The target is the START domain of a coenzyme Q-binding COQ10 protein from Pseudomonadota, and the binder is a 77-residue helical miniprotein.

Target sequence: MSPTRGNTIQVSRTLRADPQQAFDVVYDVEYFPMFMPNVTAARVISNDGDRKTVEWEMLIDGAPLNWTEDIRYDRDLLTADFKALDGVFSHFDGTWRVWVSANGTNLEVSVFYDLGLPEIEDIIGPILEERLRQNLDAMLYHIDAMLENIEARVGST

Starting binder: MKKKKEEKKEKIEKVLIKLIIEILKLAKKYGMDEDTRIKFKDVFKELMKAIEQGNEAEIAISMKKLKKLIKNIKKKQ

Structure prediction before any mutation:
């Protein structure tokens, strides 16, 4: 069927860090609240190494959103595929990717989601999308800053 | 002048985001019938027009209507 009504957000950032180090930060989601102001909780409720179930709380302009998320990791591809199991959206899923190009290490997150309120989605969707994009951009900024801090500490030893 | 207008718009949008998130939470928790979704659509159209025009009186009226619709959903539960 046609891929549906839904909204897609994709944000990316070029990092100076090693791609494996970048992926390791993305993998360690339970540490996000320590360095991402917009993430107030990331509780791993199960972890078998390649798959985590995580309870999230994120702030959008100070308003909390909560959901439980299934994440599947592939260390060969440096991807993390996530899917919300609950929360306010009718669906919310996406992918973290790390790859190397001529510009350096790239970190990308893509999200596909639907509000489940078709009568008002065209009106309120762009407003919410902009705020979600800002939150995802902020997450990438803070990952970049964390990786720079790690490098600075190693260099000062 | 321009900075002051942008600050006022930003303040309005922060309030609006909080209301949108609350509406999404209520719709997920209780469901939302078509009649209520249409009422929200009409009020949001009115509000977005008022914001675009900088019409503070109409913004206040539309915000009050949104909050009333939210309250009515909670009462039905």
């Amino acid at each position: 069927m046609s891929p549906t009504r839904g909204n897609t957000i994709q944000v990316s950032r070029t990092l100076r860090a090693d791609p494996q180090q970048a992926f390791d930060v993305v993998y360690d989601v339970e540490y996000f609240p320590m360095f991402m102001p917009n993430v107030t909780a990331a509780r791993v409720i199960s972890n078998d190494g390649d798959r985590k179930t995580v309870e999230w709380e994120m702030l959008i302009d100070g308003a909390p959103l909560n959901w439980t998320e299934d994440i599947r990791y592939d260390r060969d591809l440096l991807t993390a595929d996530f899917k919300a199991l609950d929360g306010v959206f009718s669906h919310f899923d996406g992918t973290w990717r790390v790859w190397v190009s001529a510009n350096g290490t790239n970190l990308e997150v893509s999200v596909f989601y639907d509000l489940g309120l078709p009568e008002i989605e065209d009106i309120i969707g762009p407003i919410l999308e902009e705020r979600l994009r800002q939150n995802l951009d902020a997450m990438l900024y803070h990952i970049d800053a964390m990786l720079e801090n790690i490098e600075a500490r190693v260099g000062s030893t | 002048m321009k900075k002051k207008k942008e600050e006022k718009k930003e303040k309005i949008e922060k309030v609006l985001i909080k209301l949108i998130i609350e509406i999404l939470k209520l719709a997920k928790k209780y469901g939302m019938d078509e009649d209520t979704r249409i009422k929200f659509k009409d009020v949001f159209k009115e509000l977005m027009k008022a914001i675009e025009q900088g019409n503070e009186a109409e913004i206040a009226i539309s915000m009050k209507k949104l909050k009333k619709l939210i309250k009515n959903i909670k009462k039905k539960q």

The site is largely hydrophobic. Target helices supply Ile120, Ile123, Ile124, Ile127 and Leu128, flanked by charged Glu119 and Arg131. Strands add Ile60, Ala63, Pro64 and Leu65, while loops add Asp61, Gly87, Val88, Phe89, Leu115 and Leu117.

Every structure and binding outcome here is computed, not measured. Each design mutates the baseline, meaning the best binder so far. The starting binder lays its first helix across the site, with its second along the target's helical isoleucines.

Per the model, the first design, Lys18Gln, Ile20Leu and Ile21Val, probably boosts affinity. All sit in the first helix. Gln18 turns a glancing contact into a hydrogen bond with the target's Asp61 backbone, and Leu20 reaches Leu128 as well as Ile124. The smaller Val21 keeps target Ala63 and Leu65 but gives up Ile60, which the binder's Ile17 picks up. A closer fit may explain the gain, and this becomes the baseline.

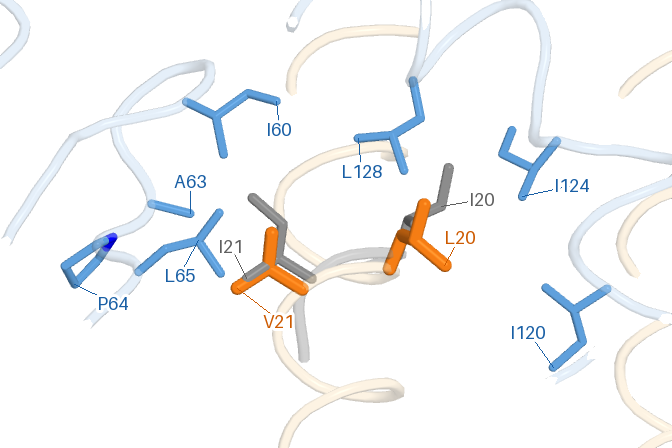
Ile21Val and Ile20Leu near target Ile60, Leu65 and Leu128, with old side chains gray, new ones orange and target residues blue. In every panel, a dashed line is a polar contact in that particular model; the text goes by what most predictions agree on, which may be fewer bonds.

Computed for Ile12Thr, Lys25Asn and Lys28Tyr: weaker binding. Position 12 has no lasting contact either way, but the lysines hydrogen-bond to the target backbone at Pro64 and Gly87. Both bonds disappear, and a new one from Tyr28 to target Asp86 apparently cannot compensate.

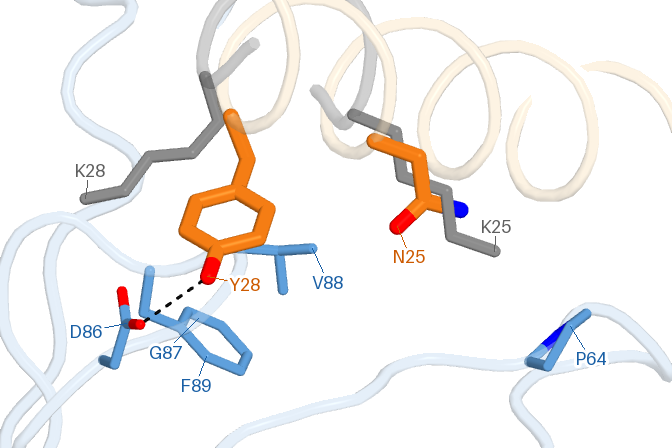
Lys28Tyr and Lys25Asn beside target Pro64, Asp86 and Gly87.

With Lys5Glu, Glu6Lys and Ser62Ala applied, binding should stay about the same. These positions, early in the first helix and in the third, do not engage the target before or after. The baseline stays.

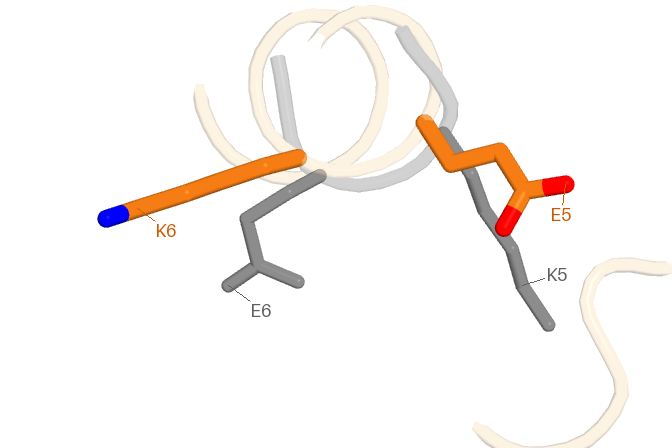
Lys5Glu and Glu6Lys, with no target residue close enough to draw.

The Leu24Arg, Glu34Arg and Phe44Trp variant shows greatly reduced predicted binding. Arg34 removes a like-charge pairing with target Glu119, and Trp44 adds contact with Ile124. Arg24, however, brings a charge to where leucine met target Val88 and Leu115. It finds backbone hydrogen bonds, but these may not repay the cost of shedding water, and the binder's Ala27 and Arg37 both lose Leu117.

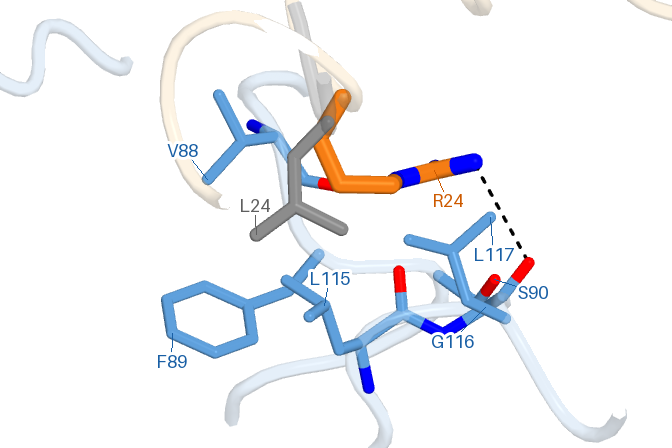
Leu24Arg among target Val88, Leu115, Gly116 and Leu117.

The model suggests that Glu13Gln, Leu16Phe and Lys28Arg sharply lower affinity. Gln13 reduces a salt bridge with target Arg131 to a neutral hydrogen bond, and Phe16 moves from Ile124 to Ile127. Arg28 keeps the bond to Gly87's backbone. The binder's Ile17, Leu24 and Ala27 all lose hydrophobic contacts, suggesting a less snug first helix.

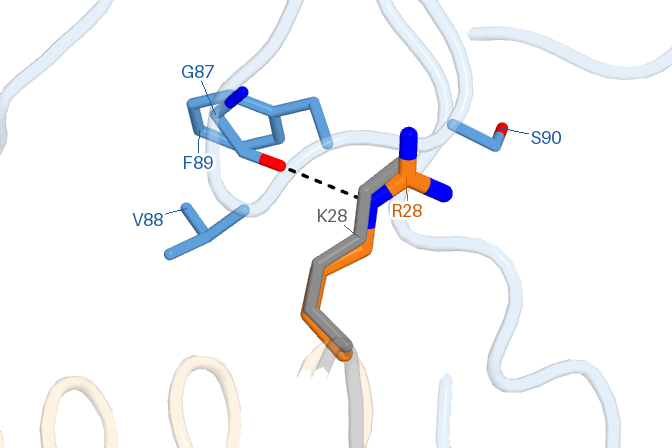
Lys28Arg next to target Gly87 and Val88.

For Val21Tyr, Lys25Phe and Phe44Met, the computed result is weaker binding. Tyr21 extends to target Ile60 and Leu128, but Phe25 cannot donate lysine's hydrogen bond to Pro64, and Met44 lets go of Ile123. The binder's Glu13 also loses its salt bridge, so the added bulk seems a poor trade.

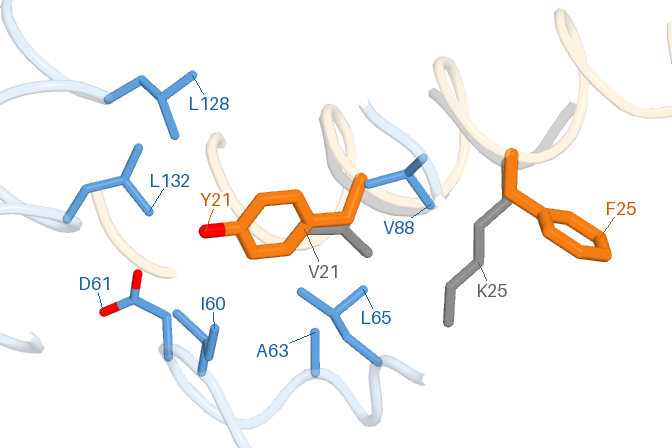
Val21Tyr and Lys25Phe near target Ile60, Leu65, Val88 and Leu128.

When Leu16Met, Ile17Lys and Arg37Glu are applied, binding should weaken drastically, and the model finds no reliable arrangement for the complex. Leu16 had touched target Ile124. The likelier culprits are the charges: lysine replaces an isoleucine nestled among target Ile60, Ile127 and Leu128, and glutamate replaces Glu119's salt-bridge partner.

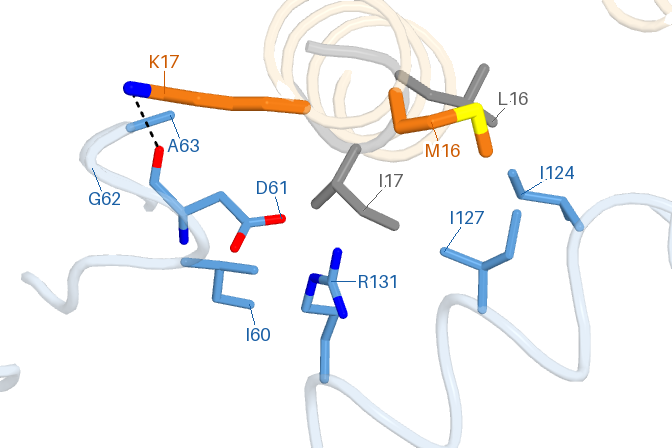
Ile17Lys and Leu16Met by target Ile60, Ile124, Ile127 and Arg131.

A variant with Val21Tyr, Arg37Ser and Phe44Leu is predicted to bind far less well. Tyr21 again reaches target Leu128, and Leu44 retains Ile120 and Ile123. Ser37 is short and neutral, forfeiting arginine's salt bridge to Glu119 and its contact with Leu117, which plausibly loosens the second helix.

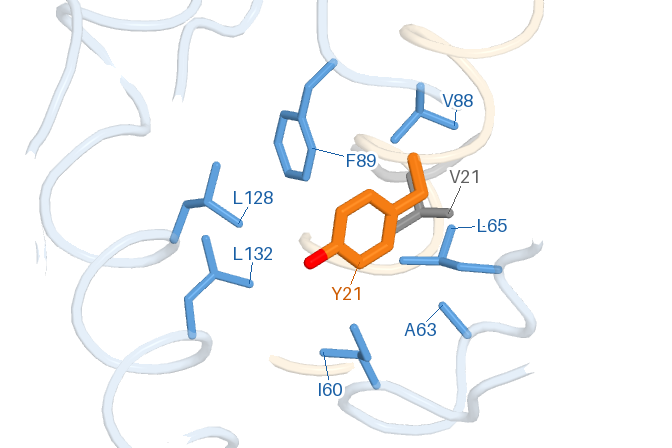
Val21Tyr facing target Ala63, Leu65 and Leu128.

Per the model, Gln18Arg, Lys28Arg and Met32Tyr probably cost a great deal of affinity. Both arginines preserve the existing backbone hydrogen bonds, and Tyr32, in a binder loop, settles against target Leu117, which methionine only grazed. The binder's Ala27 loses Leu117 and Phe40 loses Ile120, but the contacts do not really explain so large a drop.

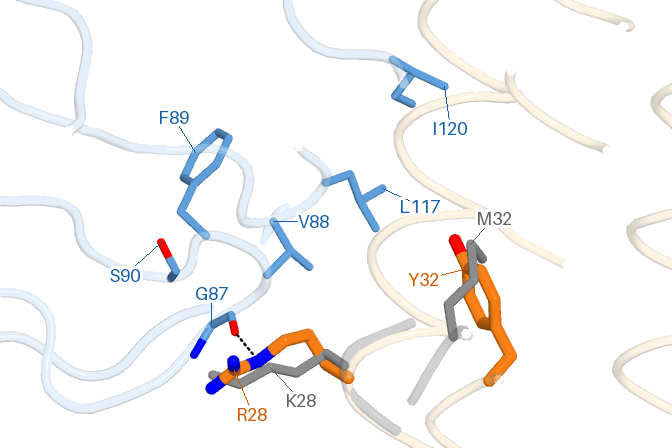
Lys28Arg and Met32Tyr near target Gly87, Val88 and Leu117.

Computed for Lys14Tyr, Ile17Trp and Glu34His: weaker binding. Tyr14 stays against target Asp61, and His34 removes the like charge near Glu119. Trp17 bonds to Ile60's backbone but drops Ile127. Its large ring may displace its neighbors, since the binder's Glu13 loses its salt bridge and Leu20 loses Leu128.

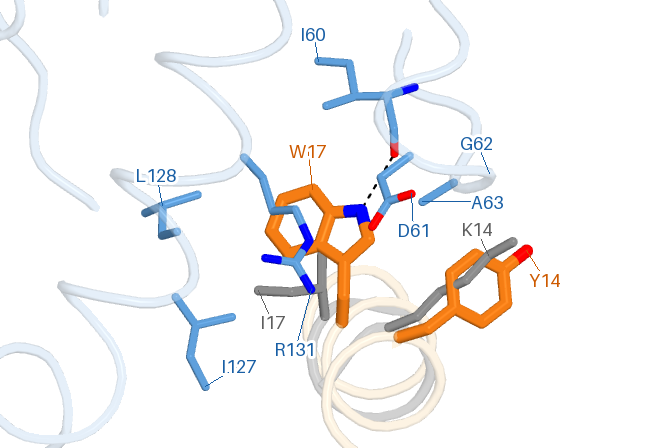
Ile17Trp and Lys14Tyr near target Ile60, Asp61 and Arg131.

With Phe40Asp, Lys41Met and Phe44Gln, binding should fall steeply, and the model cannot place the binder with any certainty. Both phenylalanines had covered target Ile120, while Lys41 lay against Glu119. Polar replacements for the rings probably spoil the second helix's hydrophobic face.

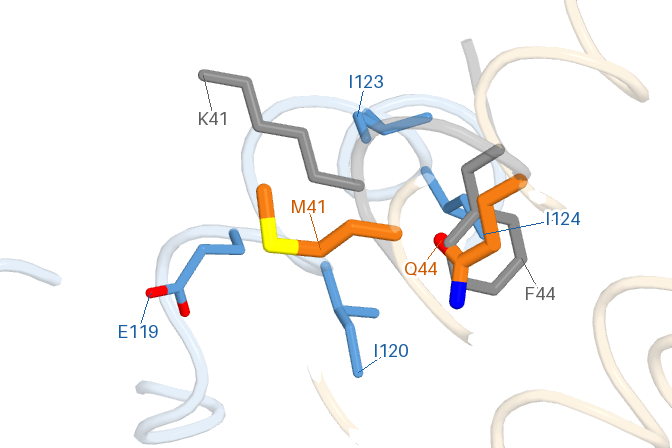
Phe44Gln and Lys41Met beside target Glu119, Ile120 and Ile123.

The Leu16Ile, Met48Leu and Met63Leu variant shows improved predicted binding. Ile16 keeps target Ile124, Leu48 shifts from Ile127 to Ile123, and the binder's Leu63 remains outside the interface. The binder's Lys41 also gains Ile123, and Glu10 forms a backbone hydrogen bond with Arg131. These conservative swaps may refine the fit, though none can be credited alone. This is the new baseline.

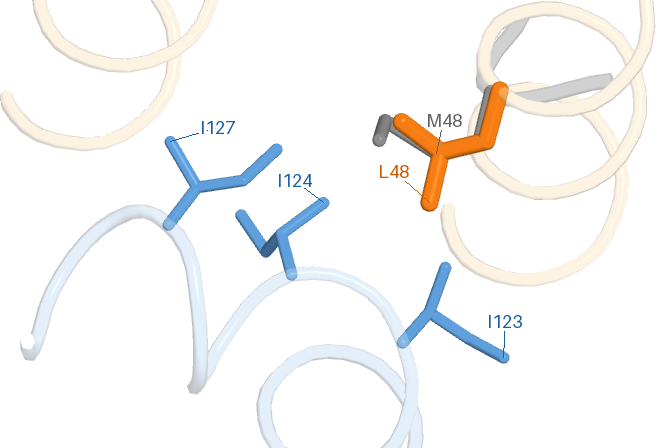
Met48Leu alongside target Ile123, Ile124 and Ile127.

The model expects Ile23Val, Phe44Arg and Leu48Ser to lower affinity severely. Position 23 was only marginally in contact. Arg44 gains backbone hydrogen bonds and a salt bridge to target Asp122 but leaves Ile124, while Ser48 abandons Ile123. Polar bonds seem no substitute for covering these isoleucines.

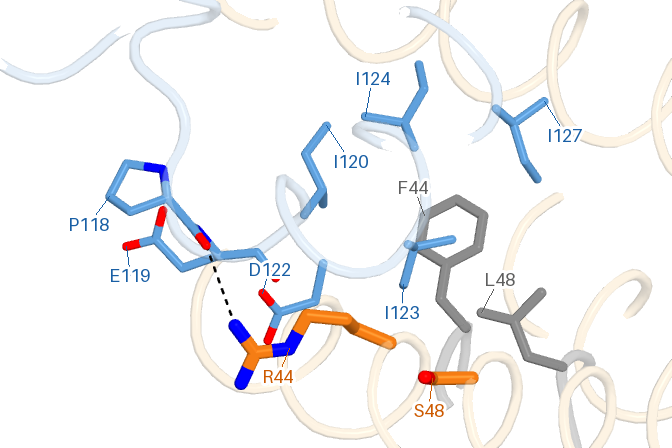
Phe44Arg and Leu48Ser near target Asp122, Ile123 and Ile124.

For Lys8Leu, Lys41Arg and Phe44Tyr, computed binding is essentially unaltered. Position 8 stays clear of the target, and Arg41 retains lysine's charge and its contacts with Glu119 and Ile123. Tyr44 loses Ile123 but keeps a ring against Ile120 and Ile124. The baseline is retained.

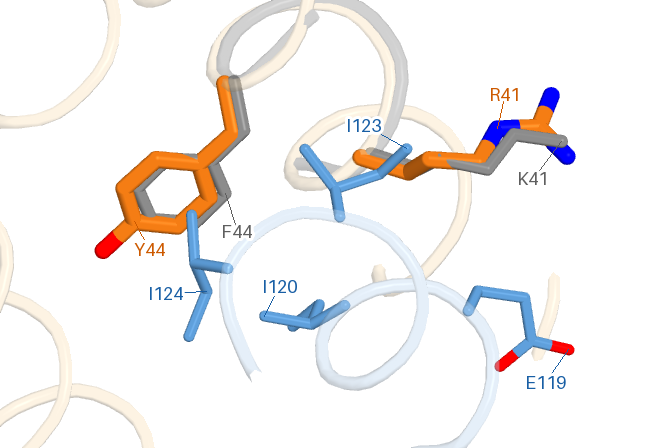
Phe44Tyr and Lys41Arg by target Glu119, Ile120 and Ile124.

When Lys25Asn, Phe44Tyr and Lys45Ala are applied, binding should weaken greatly. Asn25 keeps the bond to target Pro64 this time, but Ala45 loses Ile123, and Tyr44 holds only Ile123 as the binder shifts position. Since the previous design tolerated Tyr44, the lost lysines or the combination look responsible.

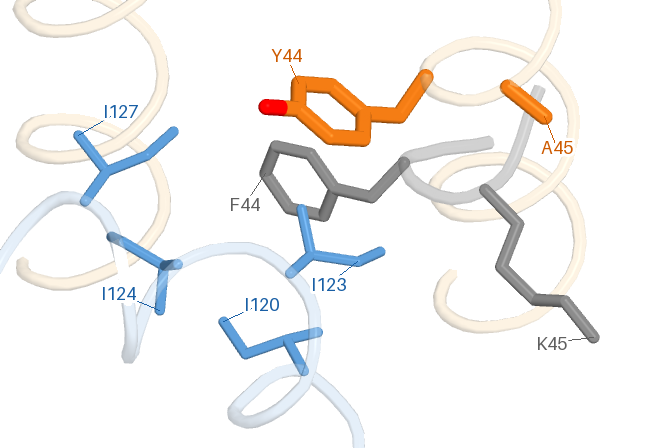
Phe44Tyr and Lys45Ala facing target Ile120, Ile123 and Ile124.

The variant carrying Lys14Tyr, Lys28Leu and Leu48Trp has much lower predicted affinity. Tyr14 maintains contact with target Asp61, and Trp48 spreads across Ile123, Ile124 and Ile127. Leu28 cannot hydrogen-bond to Gly87, however, and the binder's Leu24 and Ala27 lose Leu115 and Leu117, respectively. Extra coverage at one end may come at the other's expense.

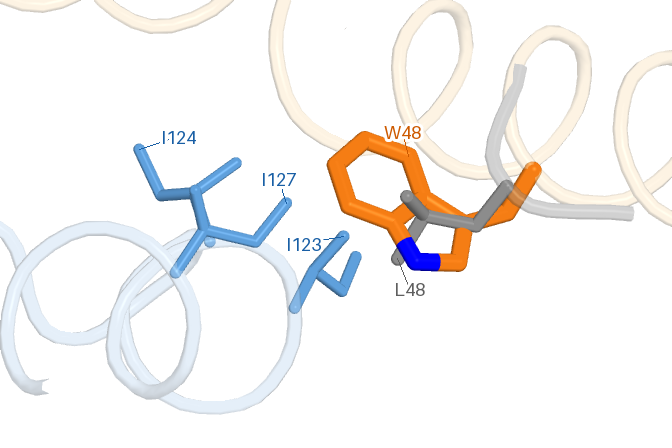
Leu48Trp against target Ile123, Ile124 and Ile127.

Per the model, Glu13His, Leu24Ile and Phe44Tyr probably lower affinity. His13 still touches target Ile127 but loses the Arg131 salt bridge. Ile24, branched closer to the backbone than leucine, no longer reaches Phe89 or Leu117. Tyr44 makes the same contacts as when it was tolerated, which points toward the other mutations.

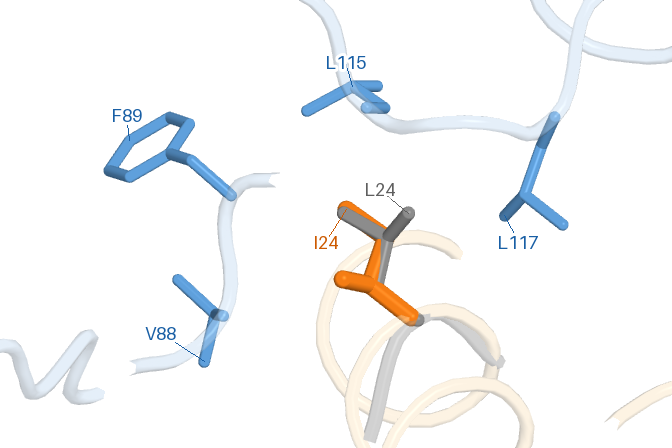
Leu24Ile among target Val88, Phe89, Leu115 and Leu117.

Computed for Glu10Leu, Leu20Tyr and Leu24Tyr: far weaker binding, with no dependable model of the complex. Glu10 had a backbone bond to target Arg131. Leu20 lay against Ile124 and Leu128, and Leu24 against the hydrophobic loop residues, where tyrosines may simply be too large and polar.

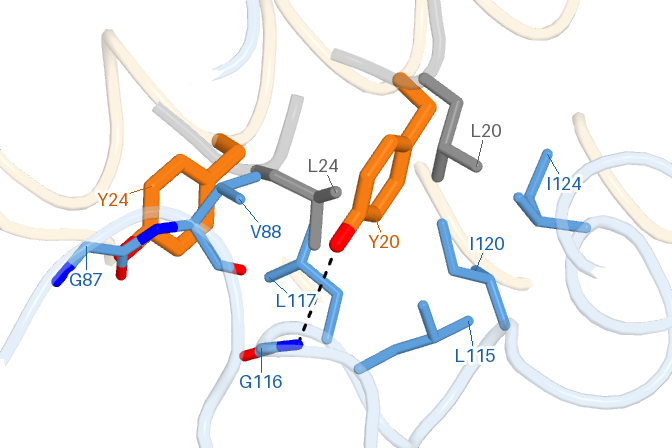
Leu24Tyr and Leu20Tyr near target Val88, Leu115, Leu117 and Ile124.

The best design overall carries Leu16Ile, Lys18Gln, Ile20Leu, Ile21Val, Met48Leu and Met63Leu. It is predicted to bind better than the starting binder, and its interface is modelled with confidence.

Final binder: MKKKKEEKKEKIEKVIIQLLVEILKLAKKYGMDEDTRIKFKDVFKELLKAIEQGNEAEIAISLKKLKKLIKNIKKKQ

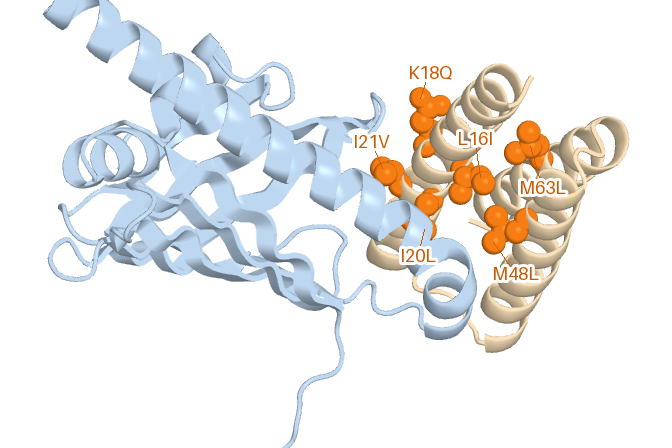
The final complex, with the target pale blue, the binder pale orange and side chains that differ from the start shown as orange spheres.

Because the mutations came in groups, the lessons for single positions are inferences. The predictions favor a first helix with modest aliphatic side chains, Ile16, Ile17, Leu20, Val21 and Leu24, filling the target's hydrophobic surface. On the second helix, they favor Phe40, Phe44 and Leu48 over target Ile120, Ile123 and Ile124, with tyrosine sometimes tolerated at 44 and Lys45 alongside.

Around that core, the favored binder pairs Glu13 with target Arg131 and Arg37 with target Glu119, and uses Gln18, Lys25 and Lys28 to hydrogen-bond to the target backbone. The models argue against charges or bulky rings in the first helix's hydrophobic face, strongly polar residues on the second's, and giving up either salt bridge, even when the replacement makes new contacts.